The target is a bacterial phytanoyl-CoA dioxygenase: MHGPESLRDTSYAVVRGMFDQATTERLAAICDRVLTQWRRAPRSDNPPAGPQANYMRHVNDPDYHRDHPDDLSFLLDALGSPKLVASIQTALQEDFLFALASLYFNPTGESEDGFWHKDKIGEEANVSKVPETGAGLQIQIALGPTEDLELVPGSHLRDYTEEEHAICIADDGLHNRSNEMPGALRLSLEPGDAALFTQLCIHRGRYHTDILRRTLMLSVKKRAAAEHSVRHRGLDYACDQPWFLLPGYLDGVSPEAQSFFQEFIDFYGPRWKARLTEMIKYSSLMLAMLESGENPFLDPPR

The starting design is a 71-residue minibinder: MDQEIIRFIERRFGLSIFQFYEQHKDAVRILEEDPDVDDFSEEELETMRRLLPDVKEIVPAERRRQERERR

In silico complex, binder last:
């Protein structure tokens, strides 16, 4: 059994029964409702909602929960639950922040196995206490039975072997969907289980049209990595969630989960406010341009 | 005009027109309700509200243009 303490050695951990059946069923219903709404009006920064779509971002956007405020509170309680947060803390052994909540589902068009890869290591991983786990973690919360994640345990600690390189890299990735990856482990999750993993291992998703998939994906970022990233690259769109500033957004969320999300708000909130304020102050230039027909971005008037 | 607006947003804010629209539609609501923001006026907020319909029209047109270019 690979508990959270083993993640640094193996790239992953599985926590069985992270959520009980009732919680899991409620989360599944919430996510089905959100997915239905997203398919009708997909976010512009997401992939198109077509037959091959297999994920969406910002499941916690309050626009999905306008008529269901108790659903939003329930979702946030789960994502910030003490057991989940403690498991992540044990795996990372350093401070971290909420980053993103996504929903993964299977396409309606054609089944496919994803390509084997490691996520790119950024400089922000090198400023953390444990660089080999990367800049943060991904957490797959299974809302139904799933075997959607495959990975190569321990591969985050080393370079590609010859066989791994032949699959992942060689010939411009021609073979990177191969089912012959040495040492591949397919994680079997039951509803309510969670898999924590570092994207620095060799991994892939599986997207099969005949399996109903509902995987709630929590992404977290190490605080040191987030600090480095905003200093050198600015605000990542995934963490640009200014709706957390709305009065009442965390109403009904338990005190423990509120504390978790408050750290996210404290860290990013000033940057959200600054960007939104800048947009307000400069929008009068854009409106004047539309009303006059002049474009201040062209060369000086002739 | 649409391409000039798109380019301005990219240069000024570092955002695609799609990202700008998402943030633009929320900005007025969030900043009106944020008790810690004290340096914008009702005129500034109204300016943003008037701009929203124009940006909203640009987004689908630009998405259609990008789709044609992928062919």
């Amino acid at each position: 059994m690979h508990g959270p303490e083993s993640l640094r050695d193996t790239s992953y951990a599985v926590v069985r029964g992270m959520f009980d059946q009732a919680t899991t069923e409620r989360l599944a219903a919430i996510c089905d409702r959100v997915l239905t709404q997203w398919r009708r009006a997909p976010r512009s920064d997401n992939p198109p909602a077509g037959p091959q779509a297999n994920y969406m971002r910002h499941v916690n956007d309050p626009d999905y929960h306008r008529d269901h405020p108790d659903d939003l509170s329930f979702l946030l309680d789960a994502l910030g639950s003490p057991k989940l947060v403690a498991s992540i803390q044990t795996a990372l052994q350093e401070d971290f922040l909420f980053a993103l909540a996504s929903l993964y589902f299977n396409p309606t068009g054609e089944s496919e196995d994803g390509f084997w890869h490691k996520d790119k290591i950024g400089e922000e991983a090198n400023v953390s206490k444990v660089p080999e786990t990367g800049a943060g973690l991904q957490i797959q919360i299974a809302l139904g039975p799933t075997e959607d994640l495959e990975l190569v345990p321990g591969s985050h600690l080393r370079d590609y072997t010859e066989e791994e390189h032949a699959i992942c890299i060689a010939d411009d990735g021609l073979h990177n969907r191969s089912n012959e990856m040495p040492g591949a482990l397919r994680l079997s999750l039951e509803p309510g289980d969670a898999a924590l993993f570092t994207q620095l291992c060799i991994h892939r998703g599986r997207y099969h049209t005949d399996i109903l998939r509902r995987t709630l994906m929590l992404s977290v970022k190490k605080r040191a990595a987030a600090e480095h990233s905003v200093r050198h690259r600015g605000l990542d769109y995934a963490c640009d969630q200014p709706w957390f500033l709305l009065p009442g957004y965390l109403d009904g969320v338990s005190p423990e989960a509120q504390s978790f999300f408050q750290e996210f708000i404290d860290f990013y909130g000033p940057r959200w406010k600054a960007r939104l304020t800048e947009m307000i102050k400069y929008s009068s230039l854009m409106l004047a341009m539309l009303e006059s027909g002049e474009n201040p971005f062209l060369d000086p008037p002739r | 005009m649409d391409q000039e607006i798109i380019r301005f947003i990219e240069r000024r804010f570092g955002l695609s027109i799609f990202q700008f629209y998402e943030q633009h539609k929320d900005a007025v609501r969030i900043l009106e309700e944020d008790p810690d923001v004290d340096d914008f006026s009702e005129e500034e907020l109204e300016t943003m509200r008037r701009l929203l319909p124009d940006v909203k029209e640009i987004v689908p047109a630009e998405r259609r243009r990008q789709e044609r270019e992928r062919r």

All structures and binding outcomes here are computed predictions, not measurements.

The site centres on a helical stretch of the target that presents hydrophobic Leu276, Met279, Ile280, Met286, Leu287 and Leu290. All three binder helices rest against it. The second also reaches target Pro242 and Leu246 and a polar patch that includes Ser44, Asp63 and Arg66.

The first variant combines D54K and I58V, and is predicted to bind far more strongly than the start. In the binder's third helix, Asp54 touches target Leu290, whereas Lys54 also reaches Leu287 and Glu291. Lysine offers a longer hydrocarbon stem and a charge that suits the glutamate. Binder Val58 grazes target Leu290, where Ile58 has no steady contact. Either mutation could contribute, and both are carried forward in the running best.

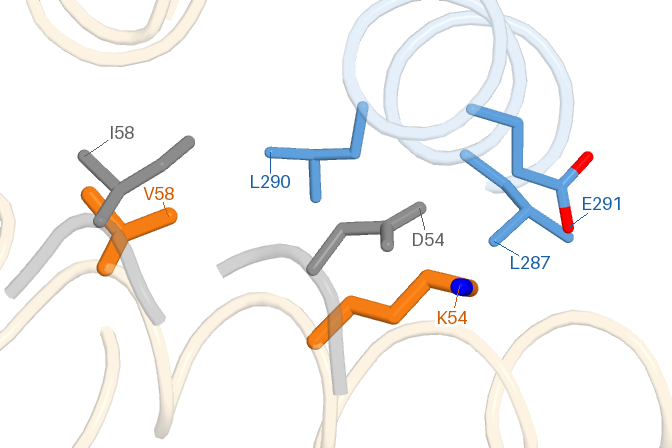
D54K and I58V beside target Leu287, Leu290 and Glu291, with old side chains gray, new ones orange and target residues blue. The close-ups each come from a single predicted structure, whose polar contacts are dashed; the text goes by what most predictions agree on, which may be fewer bonds.

With F20Y and K25N, predicted target engagement falls far below that of the running best. In the second helix, Phe20 lies against target Met279 and Met286, while Lys25 forms salt bridges with target Asp61 and Asp63. The variant cannot be placed reliably, so its contacts are unknown. A hydroxyl among methionines, the loss of a positive charge, or both may be responsible.

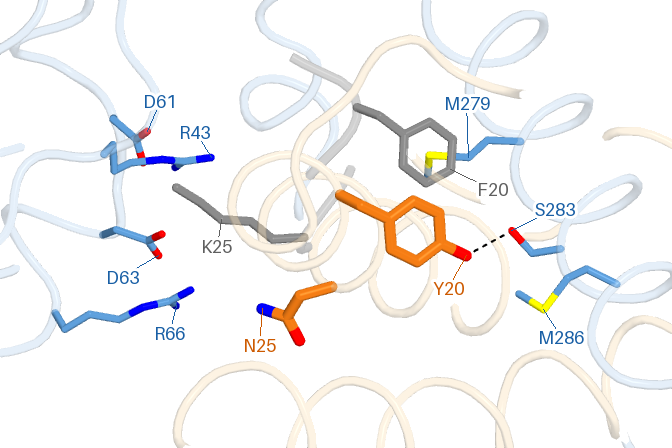
F20Y and K25N with target Asp61, Asp63, Met279 and Met286.

The modelled interface for L31V with R50W is much worse than that of the running best. Leu31, in the second helix, spans target Leu276 and Ile280, but the shorter valine reaches only Ile280. In the third helix, Trp50 meets target Leu287 as arginine does. Binder Ile5, Ile9 and Leu51 also lose packing, so the cost may be spread across the interface.

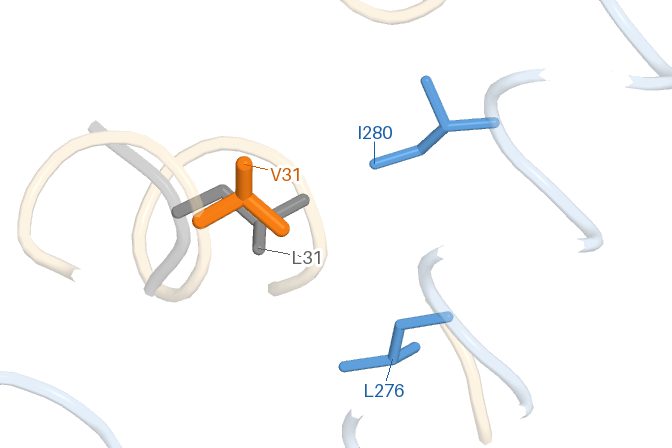
L31V beside target Leu276 and Ile280.

The F40H variant is expected to bind far more weakly than the running best. Phe40, in the loop between the second and third helices, rests on target Ile280. With histidine, no dependable bound arrangement emerges. Its smaller, more polar ring is probably a poor partner for isoleucine.

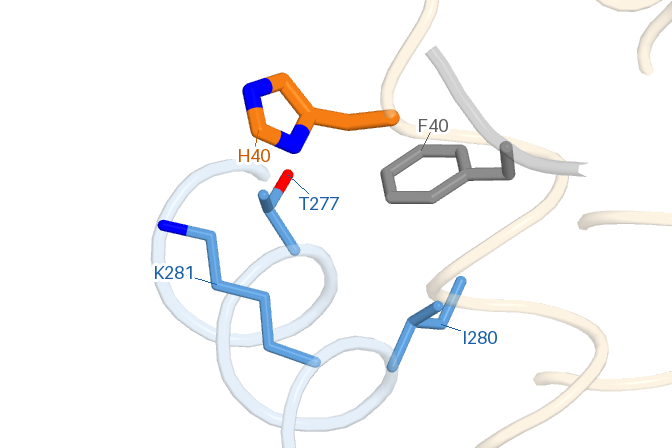
F40H, overlaid on the earlier design's pose, near target Thr277, Ile280 and Lys281.

Together, F13R and Q23G sharply reduce predicted engagement. Phe13, in the first helix, nestles among target Met279, Tyr282 and Met286, and Gln23, in the second, touches target Asp240. The variant's placement is uncertain. Arginine would bring charge into a hydrophobic cluster, and glycine tends to loosen helices, so either could do the damage.

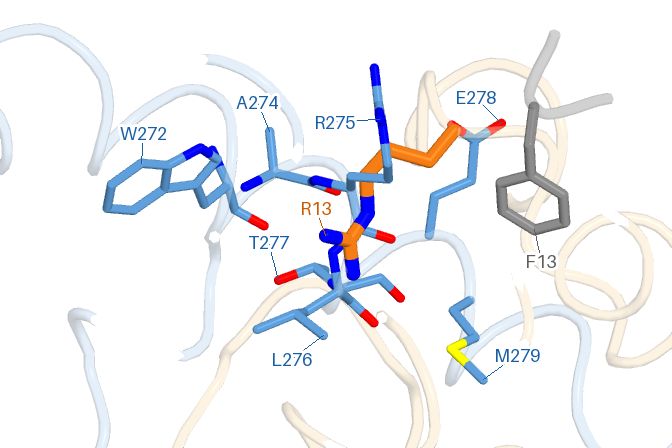
F13R, overlaid on the earlier design's pose, near target Arg275, Glu278 and Met279.

For L15Q, the computed interface is better than that of the running best. Leu15, in the loop after the first helix, has no lasting target contact, while glutamine brushes target Asp240, Arg275 and Met279. Binder Gln23 gains a hydrogen bond to the backbone of target Asp240, and the backbone of binder Phe18 gains one to target Ser44. An amide may suit this partly charged edge, though the benefit could be indirect. L15Q is kept.

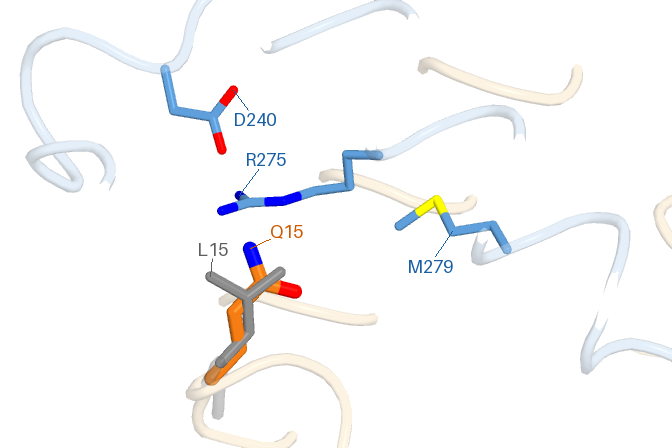
L15Q beside target Asp240, Arg275 and Met279.

The I5R variant is predicted to bind much more weakly than the running best. Ile5, in the first helix, sits against target Met286, Met289 and Leu290. Arginine finds no stable partner, the binder shifts, and its Glu22 loses a salt bridge to target Arg43. The patch around position 5 appears to need a nonpolar side chain.

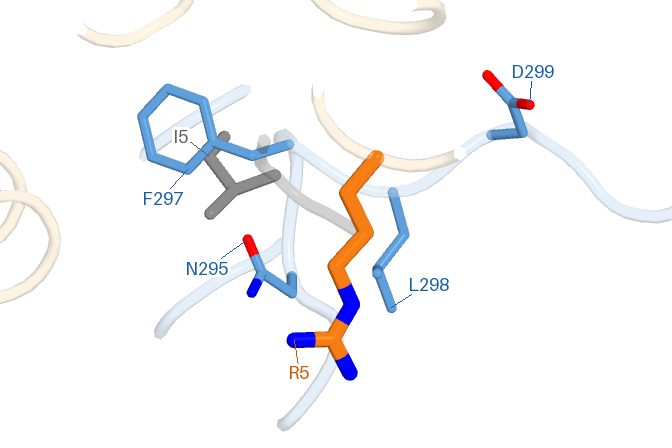
I5R, with the old binder overlaid on the new pose, near target Asn295, Phe297, Leu298 and Asp299.

D38V improves predicted engagement relative to the running best. Asp38, in the loop after the second helix, hydrogen bonds to target Thr277. Valine gives up that bond and lies against target Lys273 and Leu276. Covering the leucine and the lysine's hydrocarbon stem is plausibly worth more than a hydrogen bond for which water competes. D38V joins the running best.

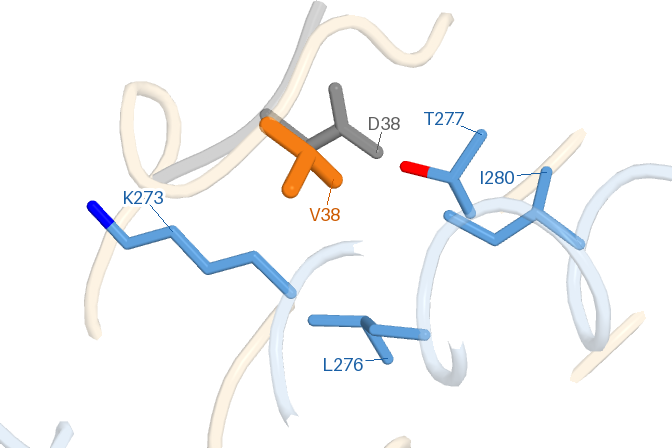
D38V with target Lys273, Leu276, Thr277 and Ile280.

The modelled interface for R12E is about equal to that of the running best. Arg12, in the first helix, forms a salt bridge with target Glu278 and leans on target Tyr282. Glutamate keeps the tyrosine contact but puts like charges together. The tolerance of this reversal suggests that the salt bridge contributes little. Arg12 stays.

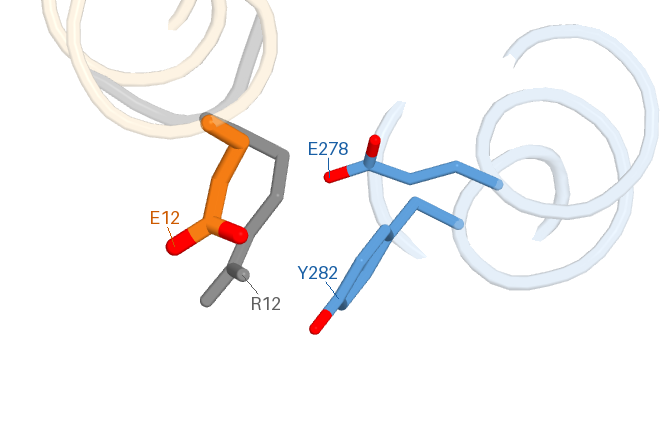
R12E beside target Glu278 and Tyr282.

The E33Y variant is expected to bind more weakly than the running best. Glu33, late in the second helix, touches target Leu246. Tyrosine keeps that contact and adds hydrogen bonds to target Asp63 and Arg66, while binder Arg29 gains a salt bridge to target Asp61. These gains do not explain the decline, and show that more contacts need not mean a better design.

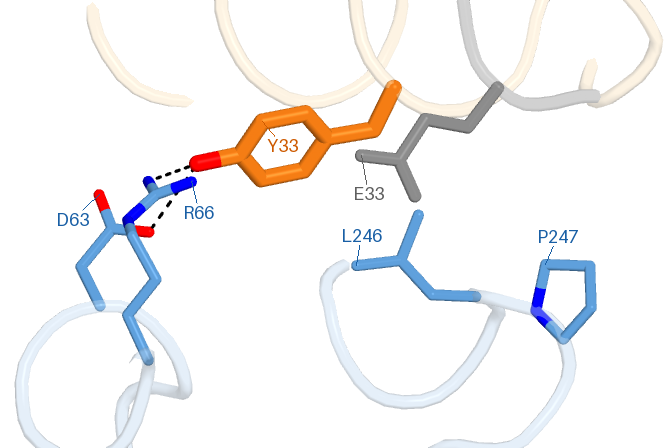
E33Y with target Asp63, Arg66, Leu246 and Pro247.

With E44L and T47L, predicted engagement is greatly reduced. In the third helix, Glu44 meets target Ile280, and Thr47 fits against target Ser283 and Ser284. In the variant, Leu44 only skims those serines and Leu47 hardly reaches target Leu287. The binder shifts, losing some first-helix contacts. Extra bulk beside the small serines may prevent a close fit, but neither mutation is tested alone.

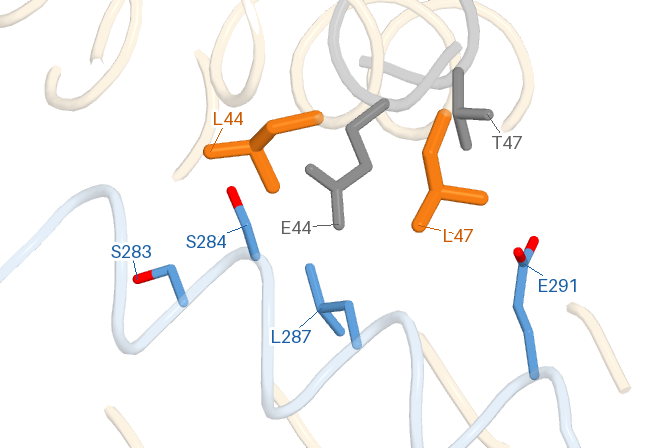
E44L and T47L, with the old binder overlaid on the new pose, near target Ser283, Ser284 and Leu287.

For F8V with A27L, the computed interface is worse than that of the running best. Phe8, in the first helix, covers target Tyr282, Leu285, Met286 and Met289, of which valine retains only Met289. In the second helix, Leu27 keeps alanine's contact with target Met279 and adds Pro242 and Leu276. The lost aromatic packing may outweigh that gain, although the two effects cannot be separated.

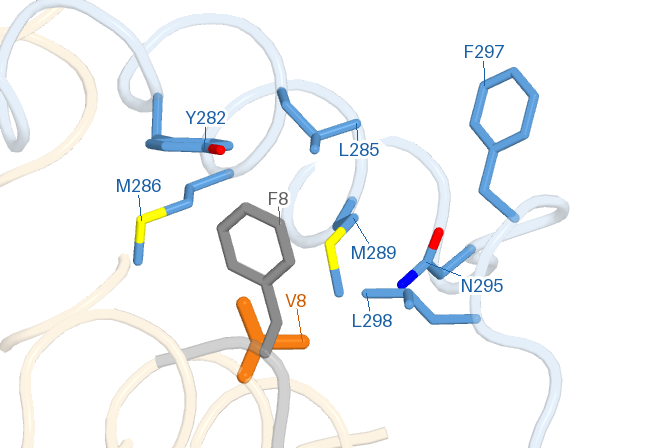
F8V with target Tyr282, Leu285, Met286 and Met289.

The variant carrying R11W and L31E is predicted to bind far more weakly than the running best. Arg11, in the first helix, has no consistent target partner, while binder Leu31 touches target Ile280. No trustworthy pose is found for the variant. A carboxylate beside isoleucine is a likely liability, and the earlier variant that replaces Leu31 also fares badly, but each includes a second mutation.

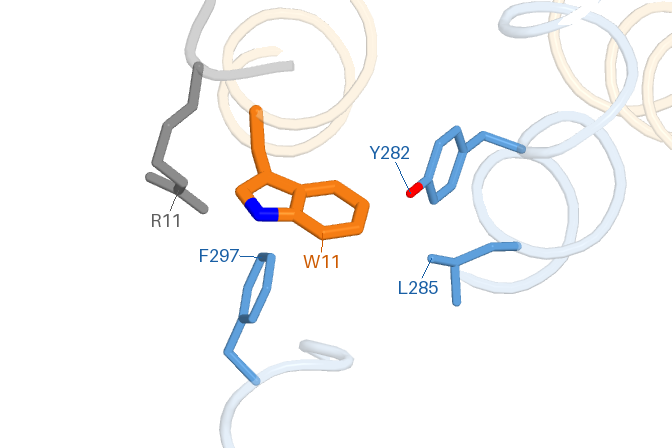
R11W, overlaid on the earlier design's pose, near target Tyr282, Leu285 and Phe297.

R29E leaves predicted engagement far below that of the running best. Arg29, in the second helix, rests on target Leu246 and forms a salt bridge with target Asp63, despite lying near target Arg66. Glutamate keeps only the leucine contact, and binder Phe18 and Glu22 lose hydrogen bonds to target Ser44. Unlike the charge at binder position 12, this one seems important, perhaps because it steadies the neighbouring polar contacts.

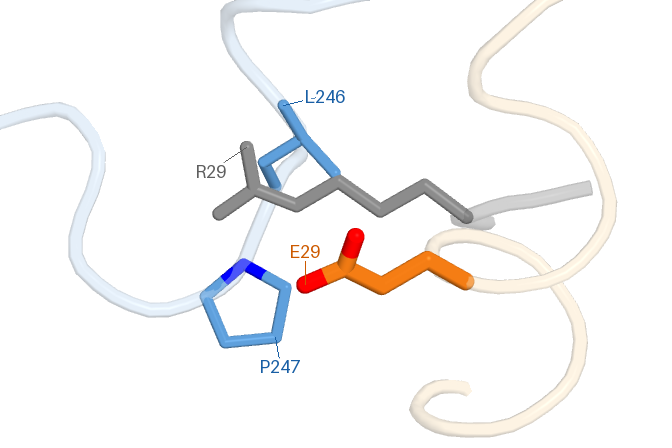
R29E, with the old binder overlaid on the new pose, near target Leu246 and Pro247.

The best design overall carries L15Q, D38V, D54K and I58V. Its interface is modelled with confidence, and it is predicted to bind far more strongly than the start.

Its sequence is: MDQEIIRFIERRFGQSIFQFYEQHKDAVRILEEDPDVVDFSEEELETMRRLLPKVKEVVPAERRRQERERR

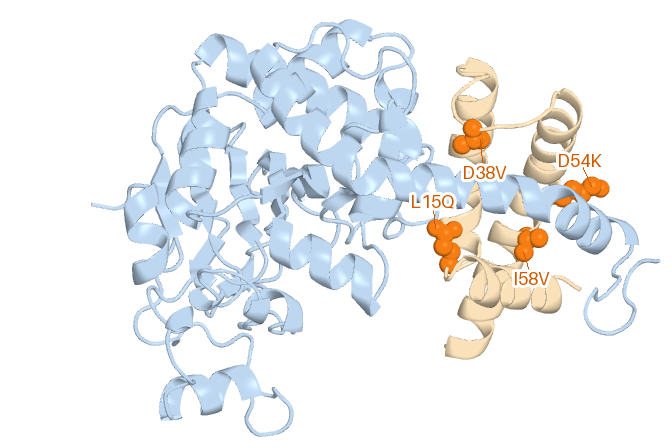
The whole final complex, with the target pale blue, the binder pale orange and the side chains changed by L15Q, D38V, D54K and I58V as orange spheres.

The predictions favor a binder that covers the target's hydrophobic helical stretch with nonpolar side chains. Single mutations support aliphatic residues at binder positions 5 and 38 and phenylalanine at 40. Paired mutations suggest, less firmly, keeping binder Phe8, Phe13, Phe20 and Leu31, along with Glu44 and the compact Thr47.

Around that core, they favor arginine at binder position 29, facing target Asp63, and a polar glutamine at 15. Lysines at binder positions 25 and 54, near acidic target residues, also look useful, though neither is tested alone, while position 12 tolerates either charge. The changes to avoid are charged or polar groups in the hydrophobic core, shortened core side chains, an acid at binder position 29 and tyrosine at 33.